The target is the Doc (death on curing) toxin from Pseudomonadota, represented by this sequence: MTAHWTLKARHRLQQLYDHIAKDQPENAQRFVDRLTRRADALAAHPLVGQMVEQYQREDIREVYEGHYRMIYRVLSDHIDILTVRHGARLLPERLRNL

The starting binder is a nanobody of 117 residues: EVQLVESGGGLVQPGGSLRLSCAASGGALSRYNIGWFRQAPGKEREFVAAISSSGTVTAYADSVKGRFTISADNSKNTAYLQMNSLKPEDTAVYYCAKYTSGGTPDWGQGTLVTVSS

Predicted complex (target, then binder):
């Protein structure tokens, strides 16, 4: 089973990269590599993350990598990485706006 | 604390079927996400299938999808892995696991499945 990044999640990842890379481009690359490896590891244990309580859906789960939340959806043969965001940020009320 | 015991392993010919059981004691199975994993000799333990605590979310490894079915029966406090169309490459020790809050699976003792002609 594999991890797939949605277009929105790739956009969020690019935004985080650009923010870090302004002053520390090598750290930005290491950060992206770390998140990518974490996503691949999730595909080996798709139910290891906690359900995101706000959305009350067992297929919508989260893990932390450092201070960042990685929110993903479990499908029967892959996972979708829906977004990566700083853990201090509030989640949108509706899942569609994630 | 909830304990898991696997059973149902054995010797079966290629193309045959087996049903593995993962019985829970000391508490309700329905509180946990449950996974099946397997380990062949000389290989790393690999994911096979998982079911969410409510039973509404299931996931399968590509190598078993369409042949294996995970289920849970809360009245018997037991999860199952129905294995159909078995192949020699399915030979392994099969482990049931519950996911704990730390993200580390809590494993049973395993049951051996041997598929050979």
């Amino acid at each position: 089973m594999t991890a797939h990044w949605t277009l929105k999640a790739r956009h969020r990842l690019q935004q985080l990269y650009d923010h870090i890379a302004k002053d520390q481009p090598e750290n930005a690359q290491r950060f992206v590599d770390r998140l990518t490896r974490r996503a691949d590891a999730l595909a080996a244990h798709p139910l290891v993350g906690q359900m995101v309580e706000q959305y009350q859906r067992e297929d919508i789960r989260e893990v932390y990598e450092g201070h960042y939340r990685m929110i993903y959806r479990v499908l029967s043969d892959h996972i979708d990485i829906l977004t990566v965001r700083h853990g201090a940020r509030l989640l949108p009320e509706r899942l569609r706006n994630l | 604390e909830v304990q898991l015991v696997e059973s149902g392993g054995g010797l079966v010919q290629p193309g045959g079927s087996l049903r593995l059981s993962c019985a829970a004691s000391g508490g309700a199975l329905s509180r946990y996400n449950i996974g099946w994993f397997r380990q062949a000799p000389g290989k790393e333990r690999e994911f096979v299938a998982a079911i969410s605590s409510s039973g509404t979310v299931t996931a399968y490894a590509d190598s078993v999808k369409g042949r294996f079915t995970i289920s849970a029966d809360n009245s018997k406090n037991t999860a199952y892995l129905q294995m159909n169309s078995l192949k020699p490459e399915d030979t392994a020790v099969y482990y049931c696991a519950k996911y704990t809050s730390g993200g580390t699976p809590d494993w049973g003792q395993g049951t051996l499945v041997t598929v050979s002609s």

Residues are numbered sequentially along each chain, not by an antibody scheme. All structures and binding effects here are computed, and none has been measured.

The site consists mostly of target loops. One patch, His45 to Val48 together with Met1, is largely nonpolar and meets binder Asn33, Phe37, Phe47, Ala50, Ala59, Tyr99 and Pro105. Target Glu58 accepts hydrogen bonds from Ser52, Ser53, Ser54 and Thr56 in the binder's CDR2 loop, while binder Val57 rests on target Glu58, Asp59 and Val74. In the binder's framework, Tyr60 and Lys65 hydrogen-bond to target Ser76, and Lys65 forms a salt bridge with target Asp77.

Each mutant is compared with its parent, the best design so far. The first is p.Ile51Trp/p.Tyr99Ile. In the parent, CDR2 residue Ile51 only grazes target Leu47, while CDR3 residue Tyr99 lies against Leu47 and Val48. The mutant is predicted to be strongly affinity-lowering. No reliable bound structure emerges, so there are no new contacts to inspect. Tryptophan's bulk or the loss of the tyrosine ring could be responsible.

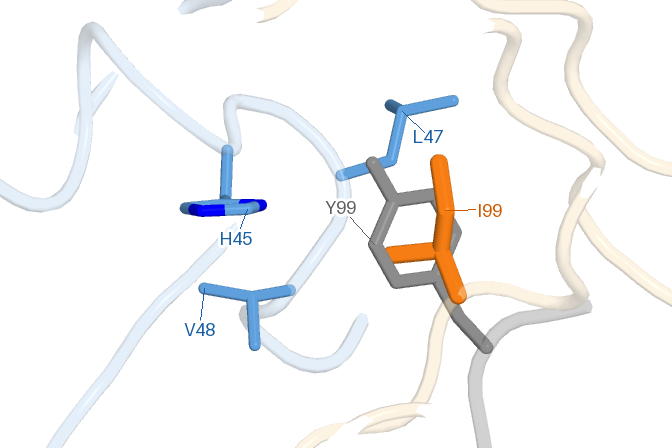
The p.Tyr99Ile change, with the old side chain in gray, the new one in orange, and target His45, Leu47 and Val48 in blue. Throughout, dashed lines are the polar contacts of just the one model drawn; a bond that most other predictions lack is treated as absent in the text.

In p.Ser52Thr/p.Thr58Asp, both changes fall in CDR2. Ser52 hydrogen-bonds to target Glu58, and binder Thr58 brushes target Leu75 and Ser76. The computed verdict is a severely impaired binder, with no dependable placement on the target. A branched side chain may crowd position 52, or the added negative charge may suit this acidic site poorly.

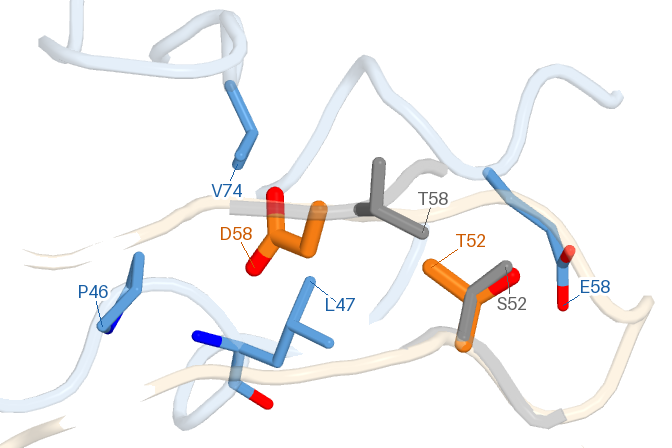
The p.Ser52Thr/p.Thr58Asp mutant laid onto the parent's pose, with target Pro46, Leu47, Glu58 and Val74.

Mutant p.Ser54Thr/p.Tyr99Phe alters another serine bonded to target Glu58, along with the ring that covers target Leu47 and Val48. The prediction is a large affinity loss, and the complex cannot be modelled with confidence. Adding a methyl group and removing a hydroxyl look conservative, so at least one of these positions appears sensitive to fine detail.

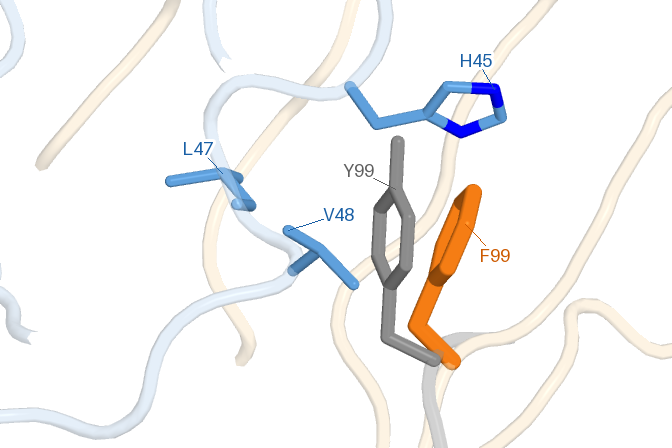
The p.Tyr99Phe change beside target His45, Leu47 and Val48.

Mutant p.Ser52Asn/p.Val57Ile replaces a hydrogen-bond donor to target Glu58 and the valine seated on target Glu58, Asp59 and Val74. With these changes in place, the target is predicted to be engaged less well than by the parent. Asn52 keeps the hydrogen bond and binder Phe47 gains contact with target Ala44, but Ile57 no longer meets Val74. The larger side chains may shift how CDR2 sits.

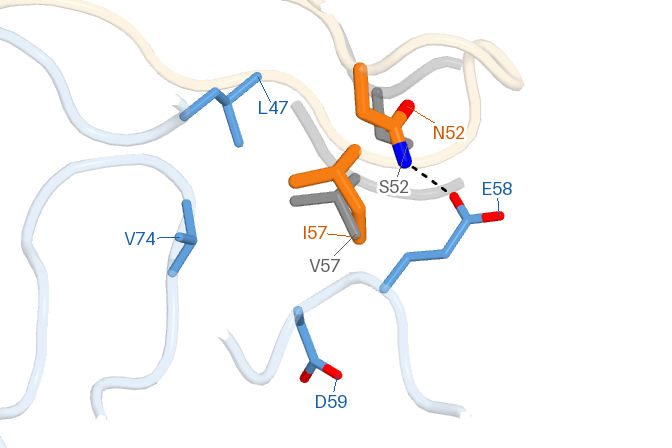
Both changes of p.Ser52Asn/p.Val57Ile, with target Leu47, Glu58, Asp59 and Val74.

In p.Thr58Met/p.Tyr99Ala, the old threonine lies at the fringe of target Leu75 and Ser76, and the tyrosine presses on target Leu47 and Val48. When these changes are applied, binding is expected to weaken sharply. No credible complex results. Alanine cannot fill the space of an aromatic ring, a plausible cause, although the methionine may contribute.

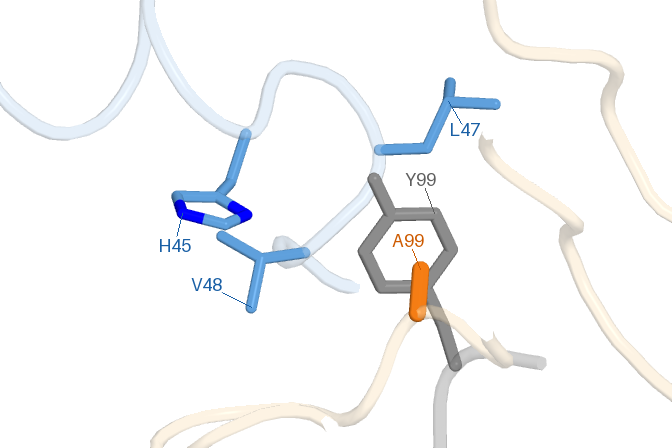
The p.Tyr99Ala change beside target His45, Leu47 and Val48.

Mutant p.Asn33Gly/p.Val57Ile changes a CDR1 residue touching target Leu47 and the valine on target Glu58, Asp59 and Val74. If it goes ahead, the parent is predicted to be much the better binder. The mutant finds no convincing pose. Glycine removes a side chain and may loosen CDR1, though its effect cannot be separated from that of Ile57.

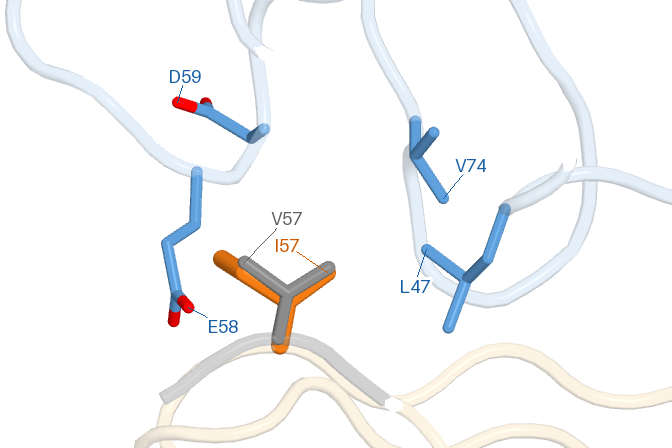
The p.Val57Ile change among target Leu47, Glu58, Asp59 and Val74.

With p.Ala50Arg/p.Pro105Arg, arginines replace a CDR2 alanine against target Leu47 and a CDR3 proline against target His45. The modelling marks this mutant as strongly affinity-lowering and leaves its binding mode unresolved. Long, charged side chains are probably hard to accommodate where compact, nonpolar ones met the target.

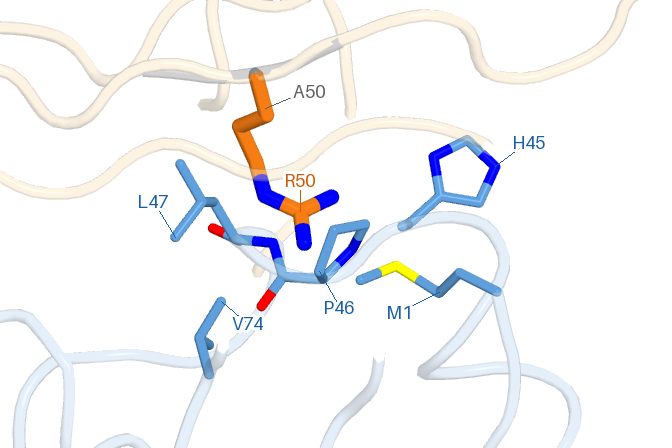
The p.Ala50Arg change laid onto the parent's pose, with target Met1, His45, Pro46, Leu47 and Val74.

Mutant p.Ser52Leu/p.Tyr99Phe involves the serine bonded to target Glu58 and the tyrosine over target Leu47 and Val48. The predicted verdict is a greatly impaired binder, without a trustworthy bound structure. Leucine's side chain cannot donate a hydrogen bond to a carboxylate, and the missing tyrosine hydroxyl may matter too.

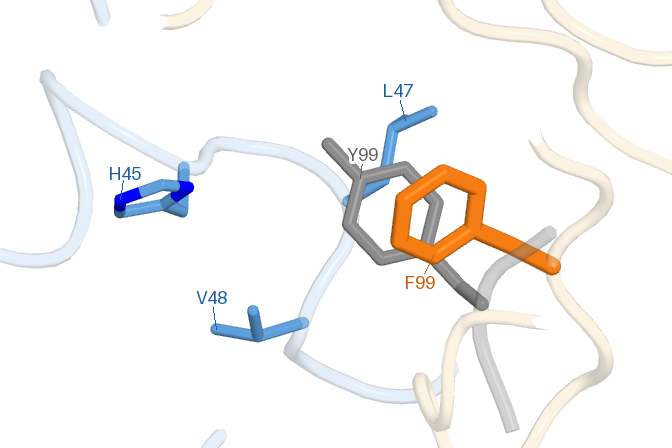
Target His45, Leu47 and Val48 around the p.Tyr99Phe change.

Next comes p.Ala50Leu/p.Ser53Pro/p.Ser101Arg. Ala50 contacts target Leu47, Ser53 hydrogen-bonds to target Glu58, and Ser101 in CDR3 just reaches target Gln50. Together the changes give a large predicted affinity loss, and no pose can be assigned confidently. Leucine might overfill the alanine's space, but this mutant alone cannot apportion the blame.

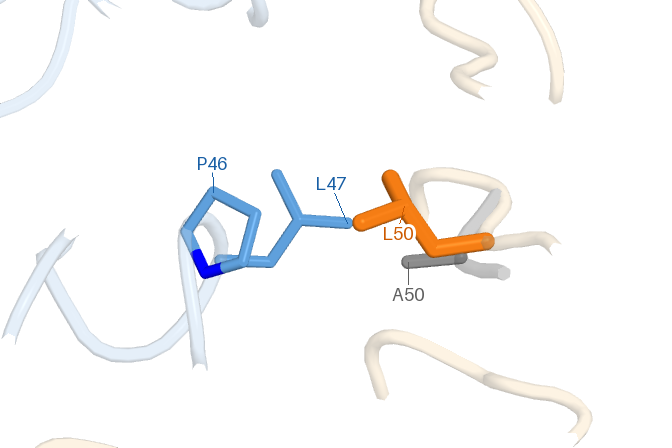
The p.Ala50Leu change next to target Pro46 and Leu47.

In p.Ala59Thr/p.Ser101Leu, the old CDR2 alanine rests on target Met1, and the serine skims target Gln50. With this pair in place, the target is predicted to be engaged far less well than by the parent, and no reliable pose emerges. Threonine may crowd Met1, or leucine may be a poor partner for the polar glutamine.

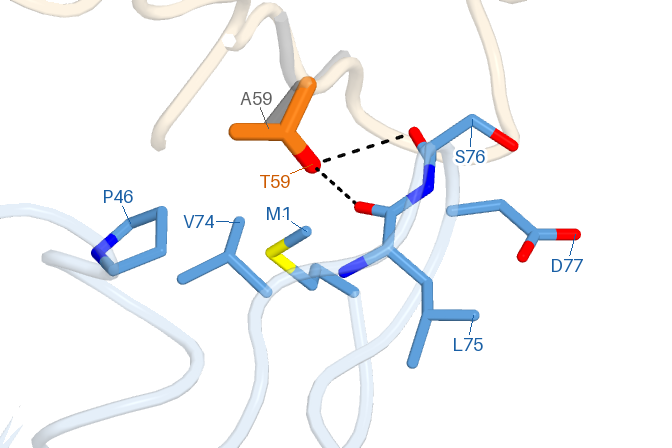
The p.Ala59Thr change with target Met1, Pro46 and Val74 to Asp77.

Mutant p.Ser53Pro/p.Ser101Arg replaces two serines, one bonded to target Glu58 and one at the edge of target Gln50. When these changes are applied, binding is expected to strengthen, and both are carried forward into the new parent. Pro53 only grazes Glu58, but Arg101 makes a hydrogen bond to Gln50 involving the backbone. Binder Asn33 gains a hydrogen bond to target Arg61, and binder Asp62 no longer sits close to the like charge of target Asp77.

Proline may stiffen CDR2, and arginine may complement the acidic site. Comparison with p.Ala50Leu/p.Ser53Pro/p.Ser101Arg also isolates Leu50 as the damaging change in that mutant.

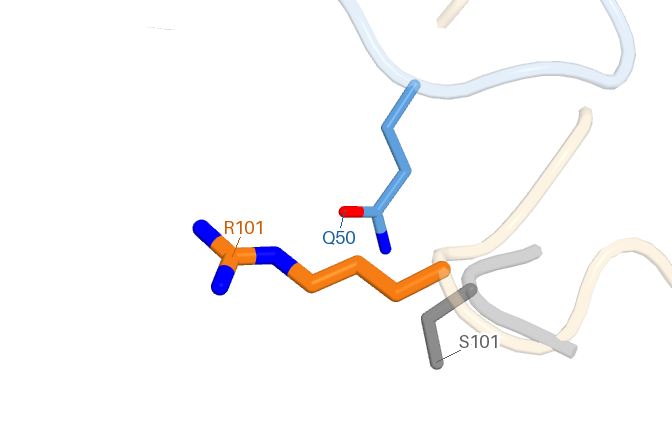
The p.Ser101Arg change beside target Gln50.

In p.Val57Tyr/p.Arg101Glu/p.Gly103Glu, the old valine sits on target Glu58, Asp59 and Val74, the arginine bonds to target Gln50, and the CDR3 glycine brushes target Val48. If the changes go ahead, the parent is predicted to remain by far the better binder. No dependable complex is found. Two new carboxylates may be repelled by the acidic site, and tyrosine may be too large for position 57.

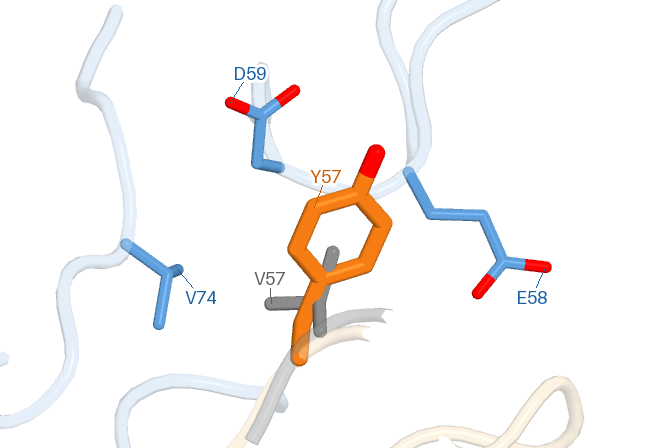
The p.Val57Tyr change with target Glu58, Asp59 and Val74.

Mutant p.Ser54Ile/p.Tyr99Phe follows. In this parent, Ser54 holds target Glu58 through backbone and side-chain hydrogen bonds, while Tyr99 hydrogen-bonds to target His45 and lies against His45 and Val48. The mutant is computed to be strongly affinity-lowering, and its pose is uncertain. Both changes remove a bonding hydroxyl, and the repeated losses with Phe99 cast suspicion on it, though it is never tested alone.

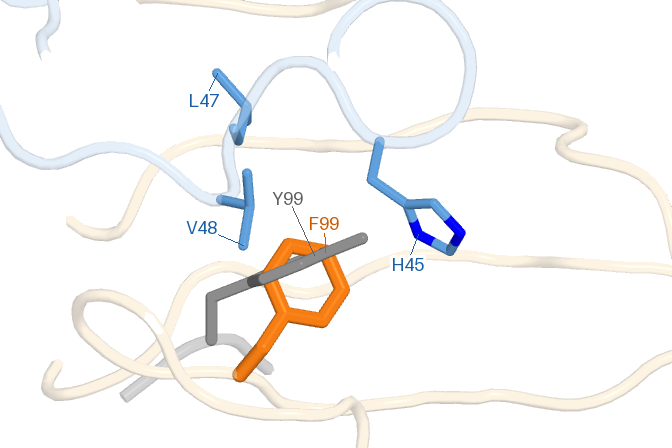
The p.Tyr99Phe change facing target His45, Leu47 and Val48.

In p.Asn33Pro/p.Thr100Ser, the old asparagine touches target Leu47 and bonds to target Arg61, whereas the CDR3 threonine has no steady target contact. The predicted verdict is an improved binder, and this mutant becomes the parent. Pro33 keeps the Leu47 contact but gives up the hydrogen bond, Ser100 lightly touches target Gln50, and binder Asp62 is again near target Asp77. These contacts do not explain the gain. Proline may help hold CDR1 in a suitable shape.

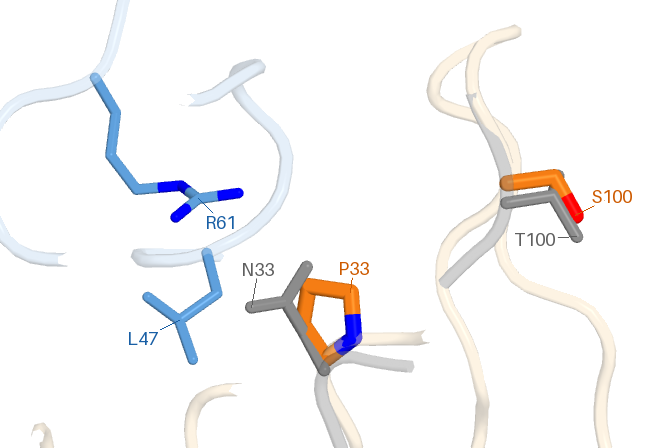
The p.Asn33Pro/p.Thr100Ser changes with target Leu47 and Arg61.

Mutant p.Ala50Val/p.Ser100Leu enlarges the alanine on target Leu47 and the serine at the edge of target Gln50. The prediction is an affinity loss. Val50 reaches target Pro46 as well as Leu47, binder Ala59 gains contact with target Ser76, and Leu100 makes no lasting contact. More contacts need not mean a better fit: as with arginine and leucine at position 50, the added bulk may be unwelcome.

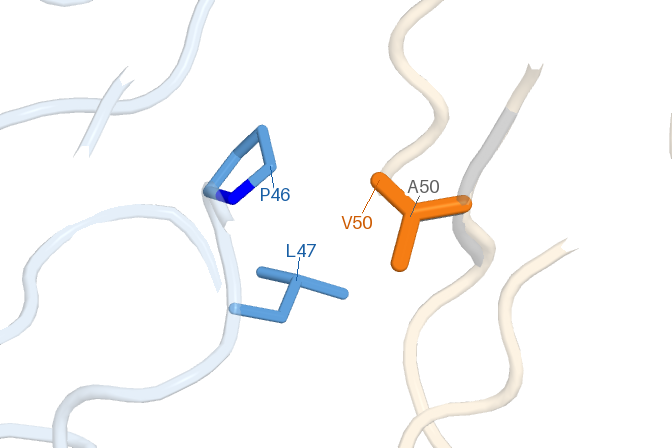
The p.Ala50Val change next to target Pro46 and Leu47.

Mutant p.Leu29Ile/p.Ser54Lys/p.Pro105Ala spans all three CDRs. Leu29 has no steady target contact, Ser54 bonds to target Glu58 through backbone and side chain, and Pro105 now only brushes target His45. With these changes in place, predicted engagement is better than the parent's, and all three are kept. Ile29 and Ala105 make no stable contact. Lys54 retains the backbone bond and lies against Glu58, while binder Thr56 adds a backbone bond to that glutamate. A positive charge near the carboxylate may help, although no salt bridge is seen and no single change can take the credit.

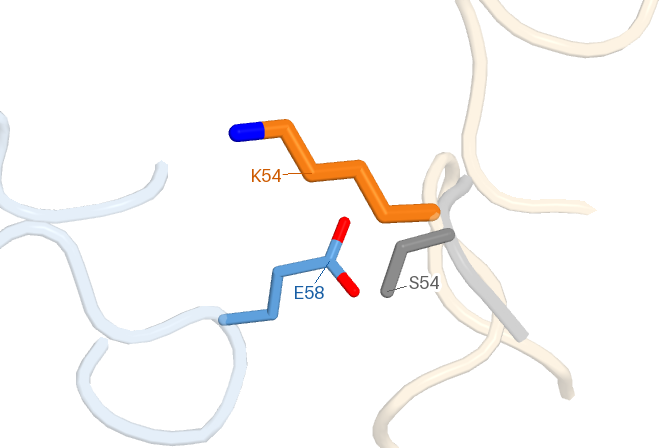
The p.Ser54Lys change beside target Glu58.

In p.Ala59Thr/p.Tyr99Ala/p.Gly103Leu, the old alanine meets target Met1, the tyrosine engages target His45 and Val48, and the glycine grazes Val48. When these changes are applied, binding is expected to weaken markedly. Thr59 touches target Met1 and Pro46, but Ala99 scarcely reaches Leu47 and Val48, and Leu103 only skims His45. In the binder's framework, Phe47 loses target Met1 and Tyr60 loses its backbone bond to target Ser76. Binder Asp62 leaves target Asp77 and bonds to the backbone of Met1, and Lys65 bonds to that of Ser76. These gains probably cannot offset the missing ring and the shifted fit.

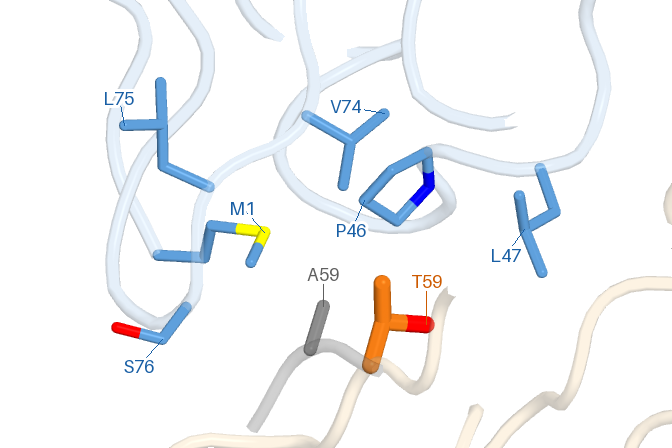
The p.Ala59Thr change with target Met1, Pro46, Leu47 and Val74 to Ser76.

Mutant p.Ser52Ala/p.Gly55Tyr/p.Gly103Ile replaces a serine that bonds to and rests on target Glu58, plus glycines lightly touching target Glu58 and Val48 respectively. If it goes ahead, the parent is predicted to be much the stronger binder. Ala52 touches Glu58 without a hydrogen bond, and Tyr55 adds little contact. Ile103 settles on target His45, while binder Tyr99 loses its bond to His45 and gains contact with Leu47. Binder Phe47 and Arg101 also lose their packing against target Met1 and Gln50. The lost hydrogen bonds are a likely cost.

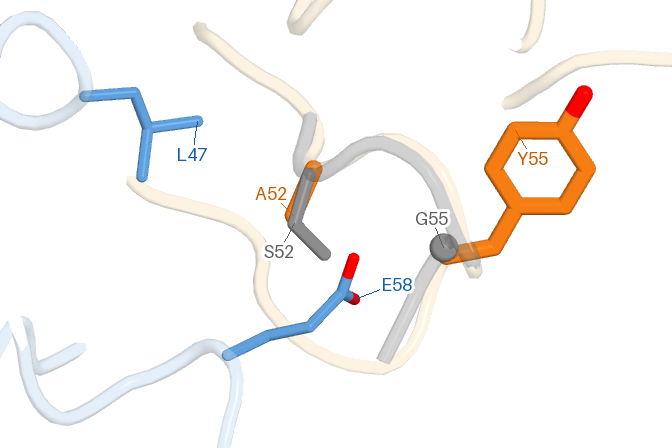
The p.Ser52Ala/p.Gly55Tyr changes with target Leu47 and Glu58.

The best design overall carries p.Leu29Ile/p.Asn33Pro/p.Ser53Pro/p.Ser54Lys/p.Thr100Ser/p.Ser101Arg/p.Pro105Ala. It has a confidently modelled interface and is predicted to bind far better than the start: EVQLVESGGGLVQPGGSLRLSCAASGGAISRYPIGWFRQAPGKEREFVAAISPKGTVTAYADSVKGRFTISADNSKNTAYLQMNSLKPEDTAVYYCAKYSRGGTADWGQGTLVTVSS

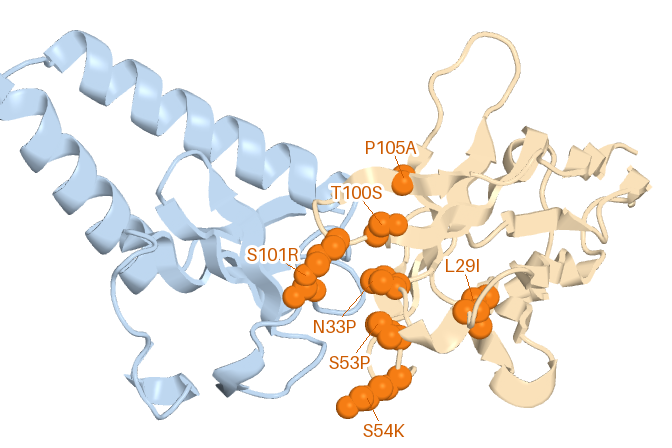
The whole final complex, with the target pale blue, the binder pale orange, and side chains that differ from the start as orange spheres.

For this target, the predictions favor a binder that surrounds Glu58 with hydrogen-bond donors, here Ser52, Thr56 and the backbone at Lys54, with a compact Val57 alongside. The target's His45 to Val48 stretch and Met1 are best met by aromatic binder residues Phe37, Phe47 and Tyr99, the last with its hydroxyl, and by small ones at 33, 50 and 59. Framework Tyr60 and Lys65 hold the target's Ser76 and Asp77 edge. Prolines at binder positions 33 and 53 and positive side chains at 54 and 101 accompany the predicted gains, though none is tested alone.

The predictions disfavor bulk at binder position 50 most clearly. They also argue against replacing Ser52 or Tyr99, enlarging Val57, Ala59 or Gly103, and adding negative charge near this acidic site, although that evidence comes from combined changes.